Client: My target is the copper chaperone PCu(A)C from Pseudomonadota: MFAAKPLFALGLALFTLPALADTVKVDHAWVRATAPGQDVAGAFMDLTADADMTLTAAESKAAKTVQLHTMSMDNGIMVMRQVKDIALPKGKMVRLQPGGLHVMLIGLNGQIKPGDKTAITLVVRAANGKEQKIAVEAEAHAAGGMTMKH

My starting minibinder is: MSEREEEKRAILEFLEKIQKKLRRKGIDEDEREIEILREIFIQAFNGKDQYEVAKELRKRLDVERVIRLLNKHKGDYSKAYAQAIMMLQDLLDQ

This is the structural model for those sequences.
Amino acid sequence: MFAAKPLFALGLALFTLPALADTVKVDHAWVRATAPGQDVAGAFMDLTADADMTLTAAESKAAKTVQLHTMSMDNGIMVMRQVKDIALPKGKMVRLQPGGLHVMLIGLNGQIKPGDKTAITLVVRAANGKEQKIAVEAEAHAAGGMTMKH
Amino acid sequence: MSEREEEKRAILEFLEKIQKKLRRKGIDEDEREIEILREIFIQAFNGKDQYEVAKELRKRLDVERVIRLLNKHKGDYSKAYAQAIMMLQDLLDQ
Repeated sequence: MFAAKPLFALGLALFTLPALADTVKVDHAWVRATAPGQDVAGAFMDLTADADMTLTAAESKAAKTVQLHTMSMDNGIMVMRQVKDIALPKGKMVRLQPGGLHVMLIGLNGQIKPGDKTAITLVVRAANGKEQKIAVEAEAHAAGGMTMKH
Repeated sequence: MSEREEEKRAILEFLEKIQKKLRRKGIDEDEREIEILREIFIQAFNGKDQYEVAKELRKRLDVERVIRLLNKHKGDYSKAYAQAIMMLQDLLDQ
């Protein structure tokens, strides 16, 4: 009987550690419901990365094109523009929200009704350049102002 | 002219093109709604307080009618249309 077997088996099992893999937690994902014929919708969510990461793109079969956007006040002037990426600093919640950073769905394949689920895939890049895709399910909420007028 | 100024111009030109179409057809009520939206967006682009802009939008517009008009006339102005819809809805979500 030879004593080499325990060391060999132990060594193999211990090197399959669950990652130090970078992750992004996604919370409160939603999409703005659309009127009939509306061709664009915003999607919003909270993102918290456990390492410094970058959101570089988003994808969805619900739209022809998906872009990352911002809306902000620049010297008191409202500005809306596409952004190339969104930084996700380690441990800091980054909020994609109305009037701020958001995912923009352009060329919608159909109306999004309240309660509908829209699948969105986030593309994030770690500091080492490794990319991963994160599946997100966004529930549609009624748009503001669709019931508010005077 | 900066990229931001070009984007503002594109939004206003999109609204003006809708107004021209509505004027040719004599659809005065719809043309008036787009005129009000254009006036309020000019004030926003000129630095009017964003919450006061939202208040004016809620007070002066039939928002559902305006969104329907923007959707109907989105044609060749896809970027400007998308920006106008998002700006309107983001302001109203305040």

How does it sit?

Consultant: Mainly through helix 5. Its Met86 nestles against target Gly42, Met80, His102 and Met104, while Asp90 and Asp93 form salt bridges with target Arg32. Its Tyr81 lies on target Asp39 and Val40, with helices 1 and 4 adding flanking contacts. All structures and binding effects here are computed, not measured.

Client: How would you describe the impact of R4A+R68M+M87N on binding?

Consultant: Strongly negative, most likely. The binder's Arg4 originally pairs with target Asp74, Met87 rests on target Met78, and Arg68 has no stable partner. The mutant has no reliable pose, so contacts cannot identify the cause.

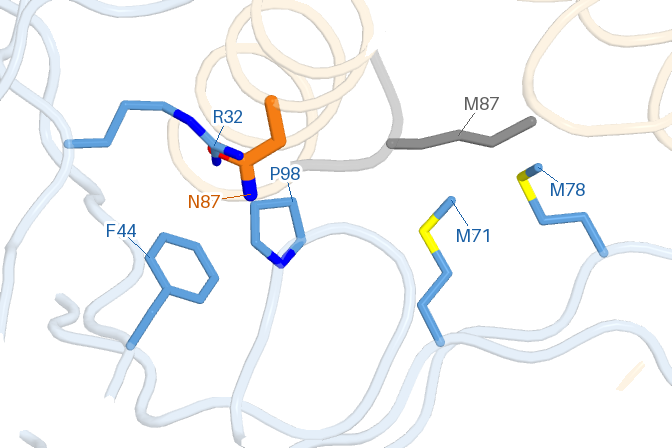
M87N overlaid on the earlier pose near target Met71 and Met78, with the old side chain gray, the new orange and target residues blue. Throughout, dashed lines are the polar contacts of just the one model drawn; the description keeps to bonds found in a majority of the models.

Client: Is binding enhanced by R4A+E7Q?

Consultant: Yes, greatly, in the prediction, and this becomes the baseline. In helix 1, Ala4 gives up the salt bridge but sits against target Asp74 and Ile77. Gln7 touches target Val79 and hydrogen-bonds to the Met80 backbone, which Glu7 only grazed. Removing Arg4 may also relieve repulsion from target Arg81, now paired with binder Glu3. Neither mutation can take sole credit.

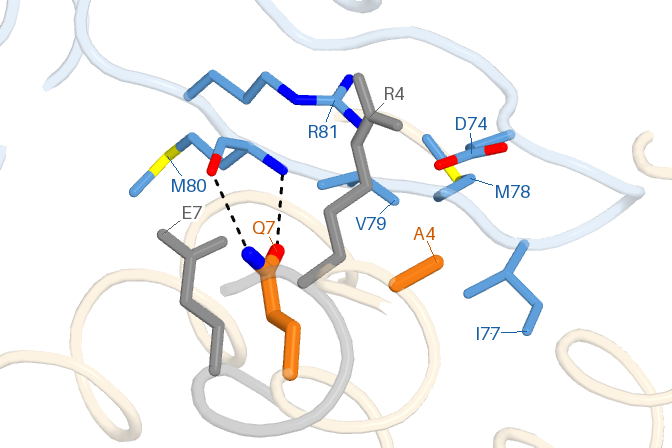
R4A+E7Q beside target Asp74, Ile77, Val79, Met80 and Arg81.

Client: What does V63P+N71S+M87H do to binding?

Consultant: It is predicted to weaken it sharply, leaving no trustworthy pose. In the baseline, Val63 touches target Gly145, Asn71 target Gly37 and Gln38, and Met87 target Met78. Proline may distort helix 4, and position 87 may again be suffering from a polar replacement.

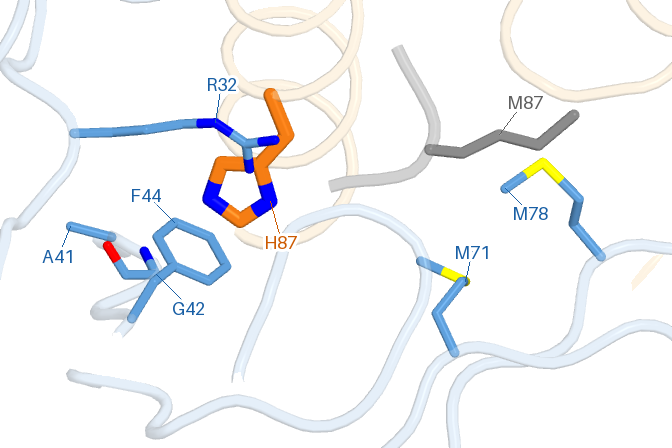
M87H overlaid on the earlier pose near target Met71 and Met78.

Client: Is V63A+E64V+D90P worth pursuing?

Consultant: No, it is expected to bind far worse. Binder positions 63 and 64 let go of target Gly145 through Thr147. Pro90 still touches target Pro98 and Gly99, but lacks aspartate's salt bridge to Arg32 and hydrogen bond to the Gly99 backbone.

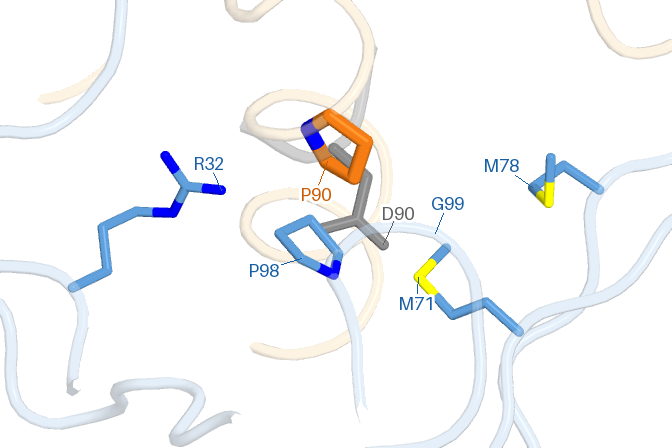
D90P beside target Arg32, Pro98 and Gly99.

Client: Is G47N+A82I bad news?

Consultant: Yes, predicted binding suffers badly. Binder loop position 47 only brushes target Gly76 either way. Ile82 trades alanine's contact with target Val40 for Met80, Met104 and Ile106, while binder Leu91 leaves target Met78. The extra bulk may unseat helix 5.

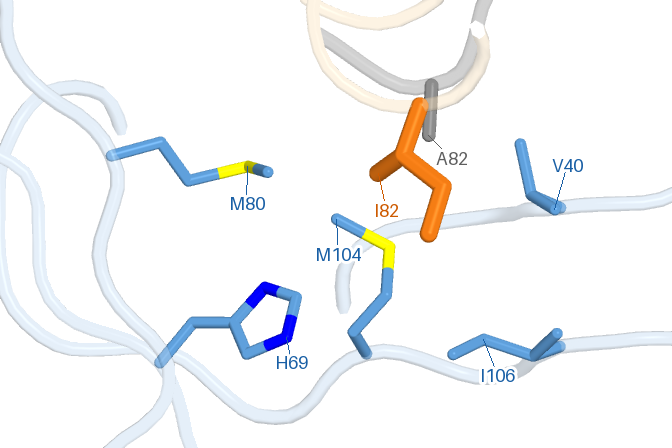
A82I among target Val40, Met80, Met104 and Ile106.

Client: What is the impact of Y81R+L91V?

Consultant: Very negative, most likely. Arg81 in the binder gains a salt bridge to target Asp39, but loses tyrosine's backbone hydrogen bond there and its packing on Val40. The shorter Val91 no longer reaches target Met78. Charge pairing apparently cannot offset these losses.

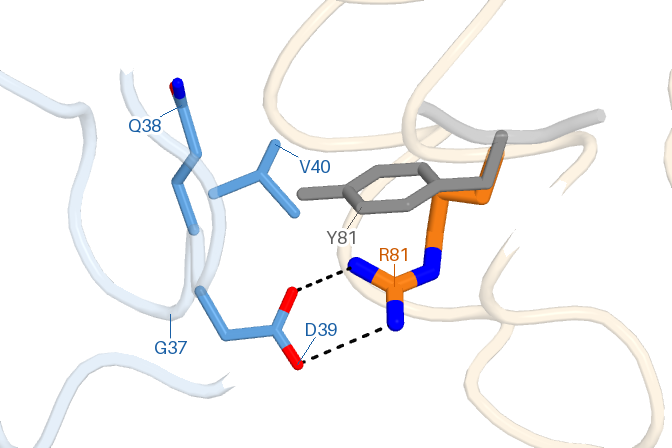
Y81R beside target Asp39 and Val40.

Client: Does E5D+D90E enhance binding?

Consultant: No, predicted binding is diminished. Binder position 5 just skims target Ile77 before and after. Glu90 keeps the bonds to target Arg32 and Gly99 but extends toward Met71 and Met78, and binder Met86 leaves target Gly42. Length may matter as well as charge.

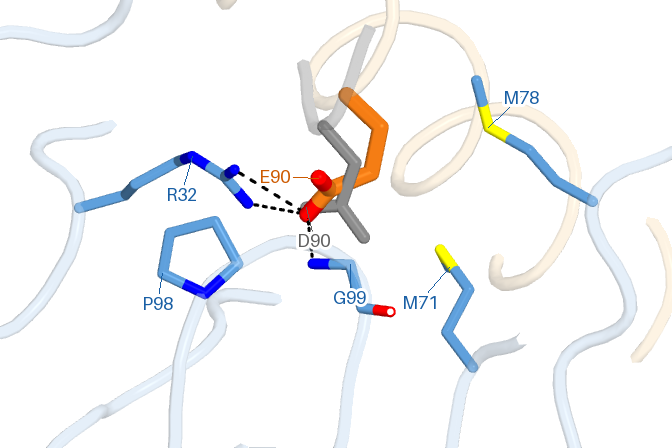
D90E among target Arg32, Met71, Met78 and Gly99.

Client: What does N46K+Y81S do?

Consultant: It weakens modelled binding severely, and no dependable pose emerges. Binder Asn46 has no lasting contact in the baseline, so I suspect Ser81, which is too small to cover target Asp39 and Val40 as tyrosine does.

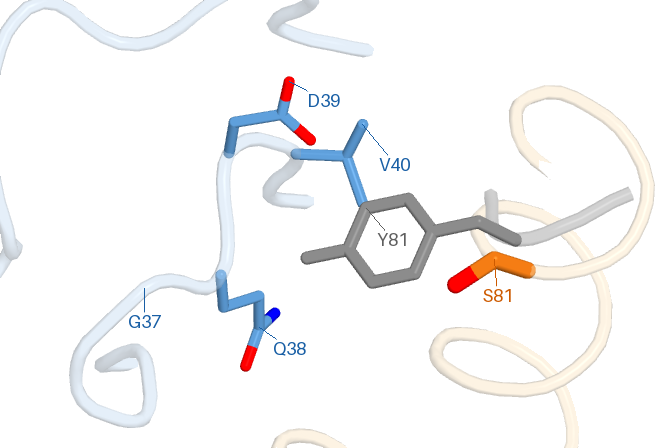
Y81S near target Asp39 and Val40.

Client: Is A4K+D90N worth pursuing?

Consultant: No, it is predicted to bind worse. Lys4 keeps alanine's contacts and adds target Val79. Neutral Asn90 reduces the salt bridge with target Arg32 to a hydrogen bond and shifts from Pro98 and Gly99 to Met71 and Met78. The missing charge is a plausible cause, though Lys4 may contribute.

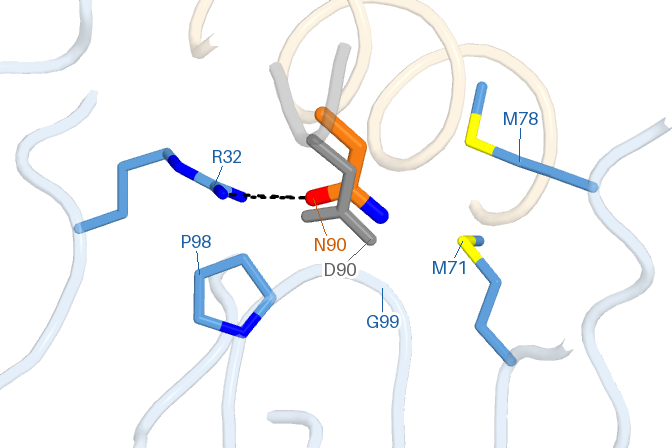
D90N among target Arg32, Met71, Met78 and Pro98.

Client: Is Q83I+Q89E bad news?

Consultant: No, the prediction is about neutral, so the baseline stays. Ile83 lies on target Met80 as glutamine did. Glu89 adds a salt bridge to target Arg32 and a hydrogen bond to Gln38, but binder Val63 and Glu64 lose their contacts. Gains and losses may cancel.

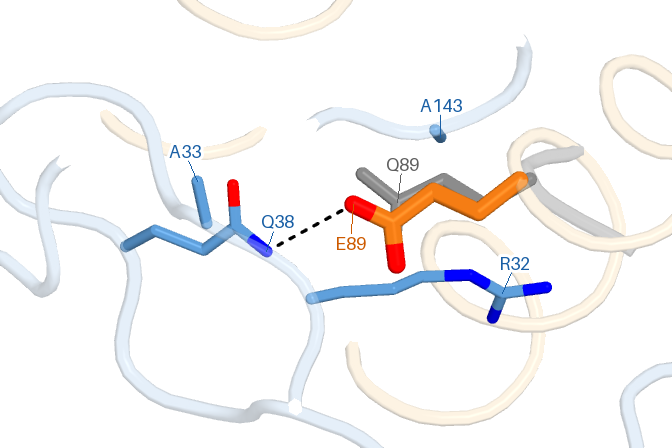
Q89E beside target Arg32, Gln38 and Ala143.

Client: How would you describe the impact of E64L+M86V?

Consultant: Negative, most likely. Leu64 gains target Ala35 but drops the hydrogen bond to the Thr147 backbone. Val86 keeps target Met80 and Met104 and adds Met71, but misses Gly42 and His102. A short, branched side chain probably fills this hollow less well than methionine.

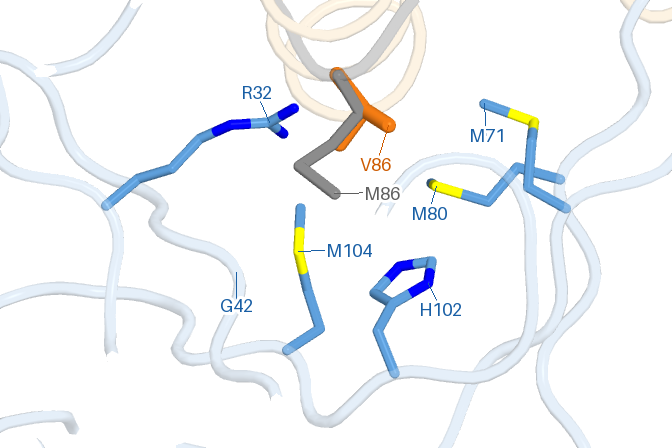
M86V among target Gly42, Met80, His102 and Met104.

Client: Is binding enhanced by K8L+Y81G?

Consultant: No, it is greatly diminished in the prediction. Leu8 loses only a glancing touch on target Ile77. Gly81 abandons target Asp39 and Val40, and binder Lys74 also leaves Asp39. Like the arginine and serine mutants, this suggests the tyrosine matters.

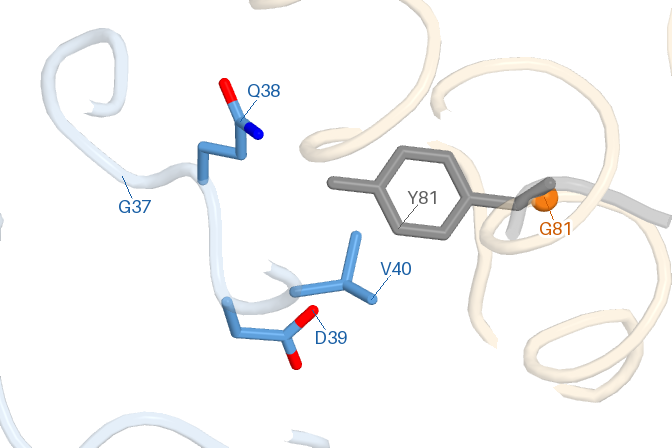
Y81G near target Asp39 and Val40.

Client: What does E64D+D90P do to binding?

Consultant: It is expected to weaken it greatly. The shorter Asp64 loses target Met146 and Thr147, and Pro90 hardly reaches target Arg32, Pro98 or Gly99. Besides removing the charge, proline probably disturbs helix 5, since binder Leu91 again slips off target Met78.

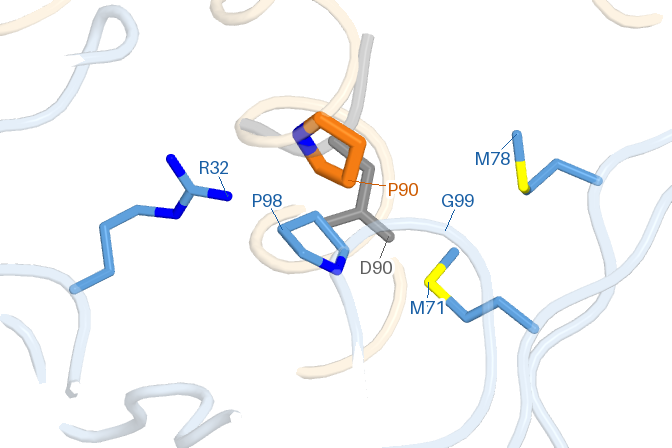
D90P near target Arg32, Pro98 and Gly99.

Client: Is K74H+D93L worth pursuing?

Consultant: No, computed binding is much worse. In the binder's loop, His74 stays on target Asp39 but loses the hydrogen bond to the Gly37 backbone. Leu93 keeps target Pro98 but forfeits the Arg32 salt bridge and the hydrogen bond to the Gly144 backbone. Packing alone seems insufficient here.

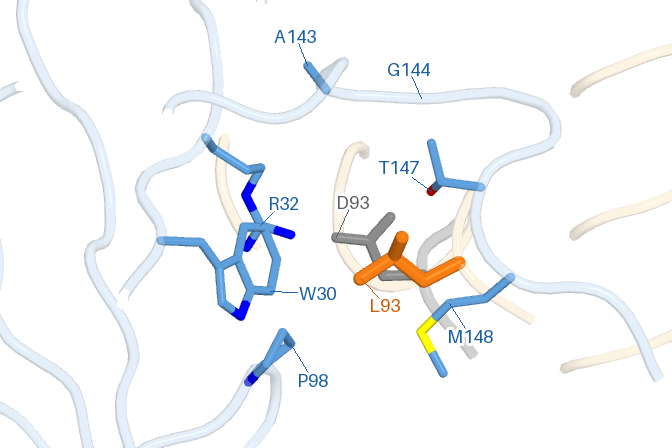
D93L beside target Arg32, Pro98 and Gly144.

Client: Is A10M+F45Y+R68M bad news?

Consultant: No, predicted binding rises, and this becomes the baseline. Position 10 stays off the target, Tyr45 in helix 2 rests on target Ile77 as phenylalanine did, and Met68 newly grazes target Ala35 and Pro36. Binder Ala4 and Glu5 gain packing, and Asn71 hydrogen-bonds to the target's Pro36 backbone. These small shifts single out no mutation.

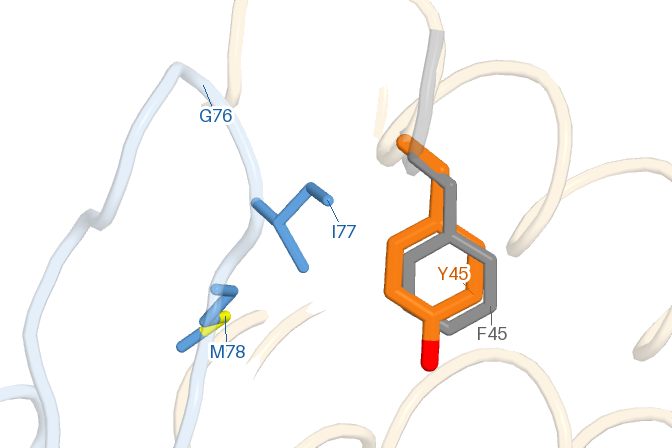
F45Y beside target Gly76, Ile77 and Met78.

Client: Which design comes out best?

Consultant: The one carrying R4A+E7Q+A10M+F45Y+R68M, predicted to bind far better than the start: MSEAEEQKRMILEFLEKIQKKLRRKGIDEDEREIEILREIFIQAYNGKDQYEVAKELRKRLDVERVIMLLNKHKGDYSKAYAQAIMMLQDLLDQ

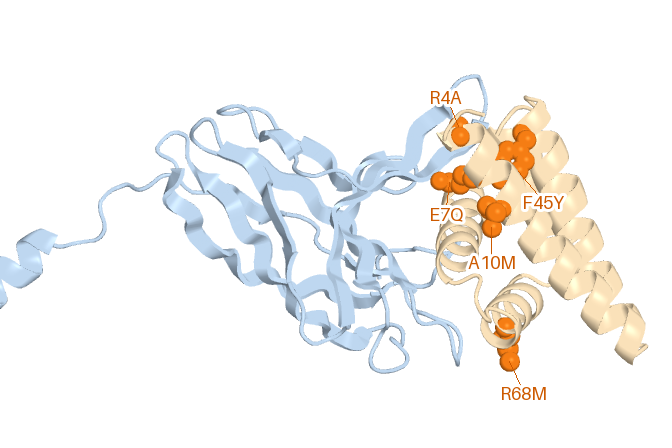
The final complex, with the target pale blue, the binder pale orange and side chains that differ from the start as orange spheres.

Client: So what does this target want?

Consultant: The predictions favor an intact helix 5, with Tyr81 over target Asp39 and Val40, a small Ala82, and Met86 in the hollow by target Met80, His102 and Met104. They favor aspartates at binder positions 90 and 93 facing target Arg32, and Leu91 against target Met78. Keep Met87 too: R4A and R68M both appear in improved designs, which casts suspicion on their early companion, M87N.

At the edges, the predictions favor a small Ala4 and a hydrogen-bonding Gln7 along target Ile77 to Met80, an aromatic position 45 on target Ile77, and Lys74 by target Asp39. They disfavor helical prolines, bulk at 82, shorter side chains at 86 or 91, and replacing Tyr81 or either aspartate. Because the mutations come in groups, each single-position preference remains an inference.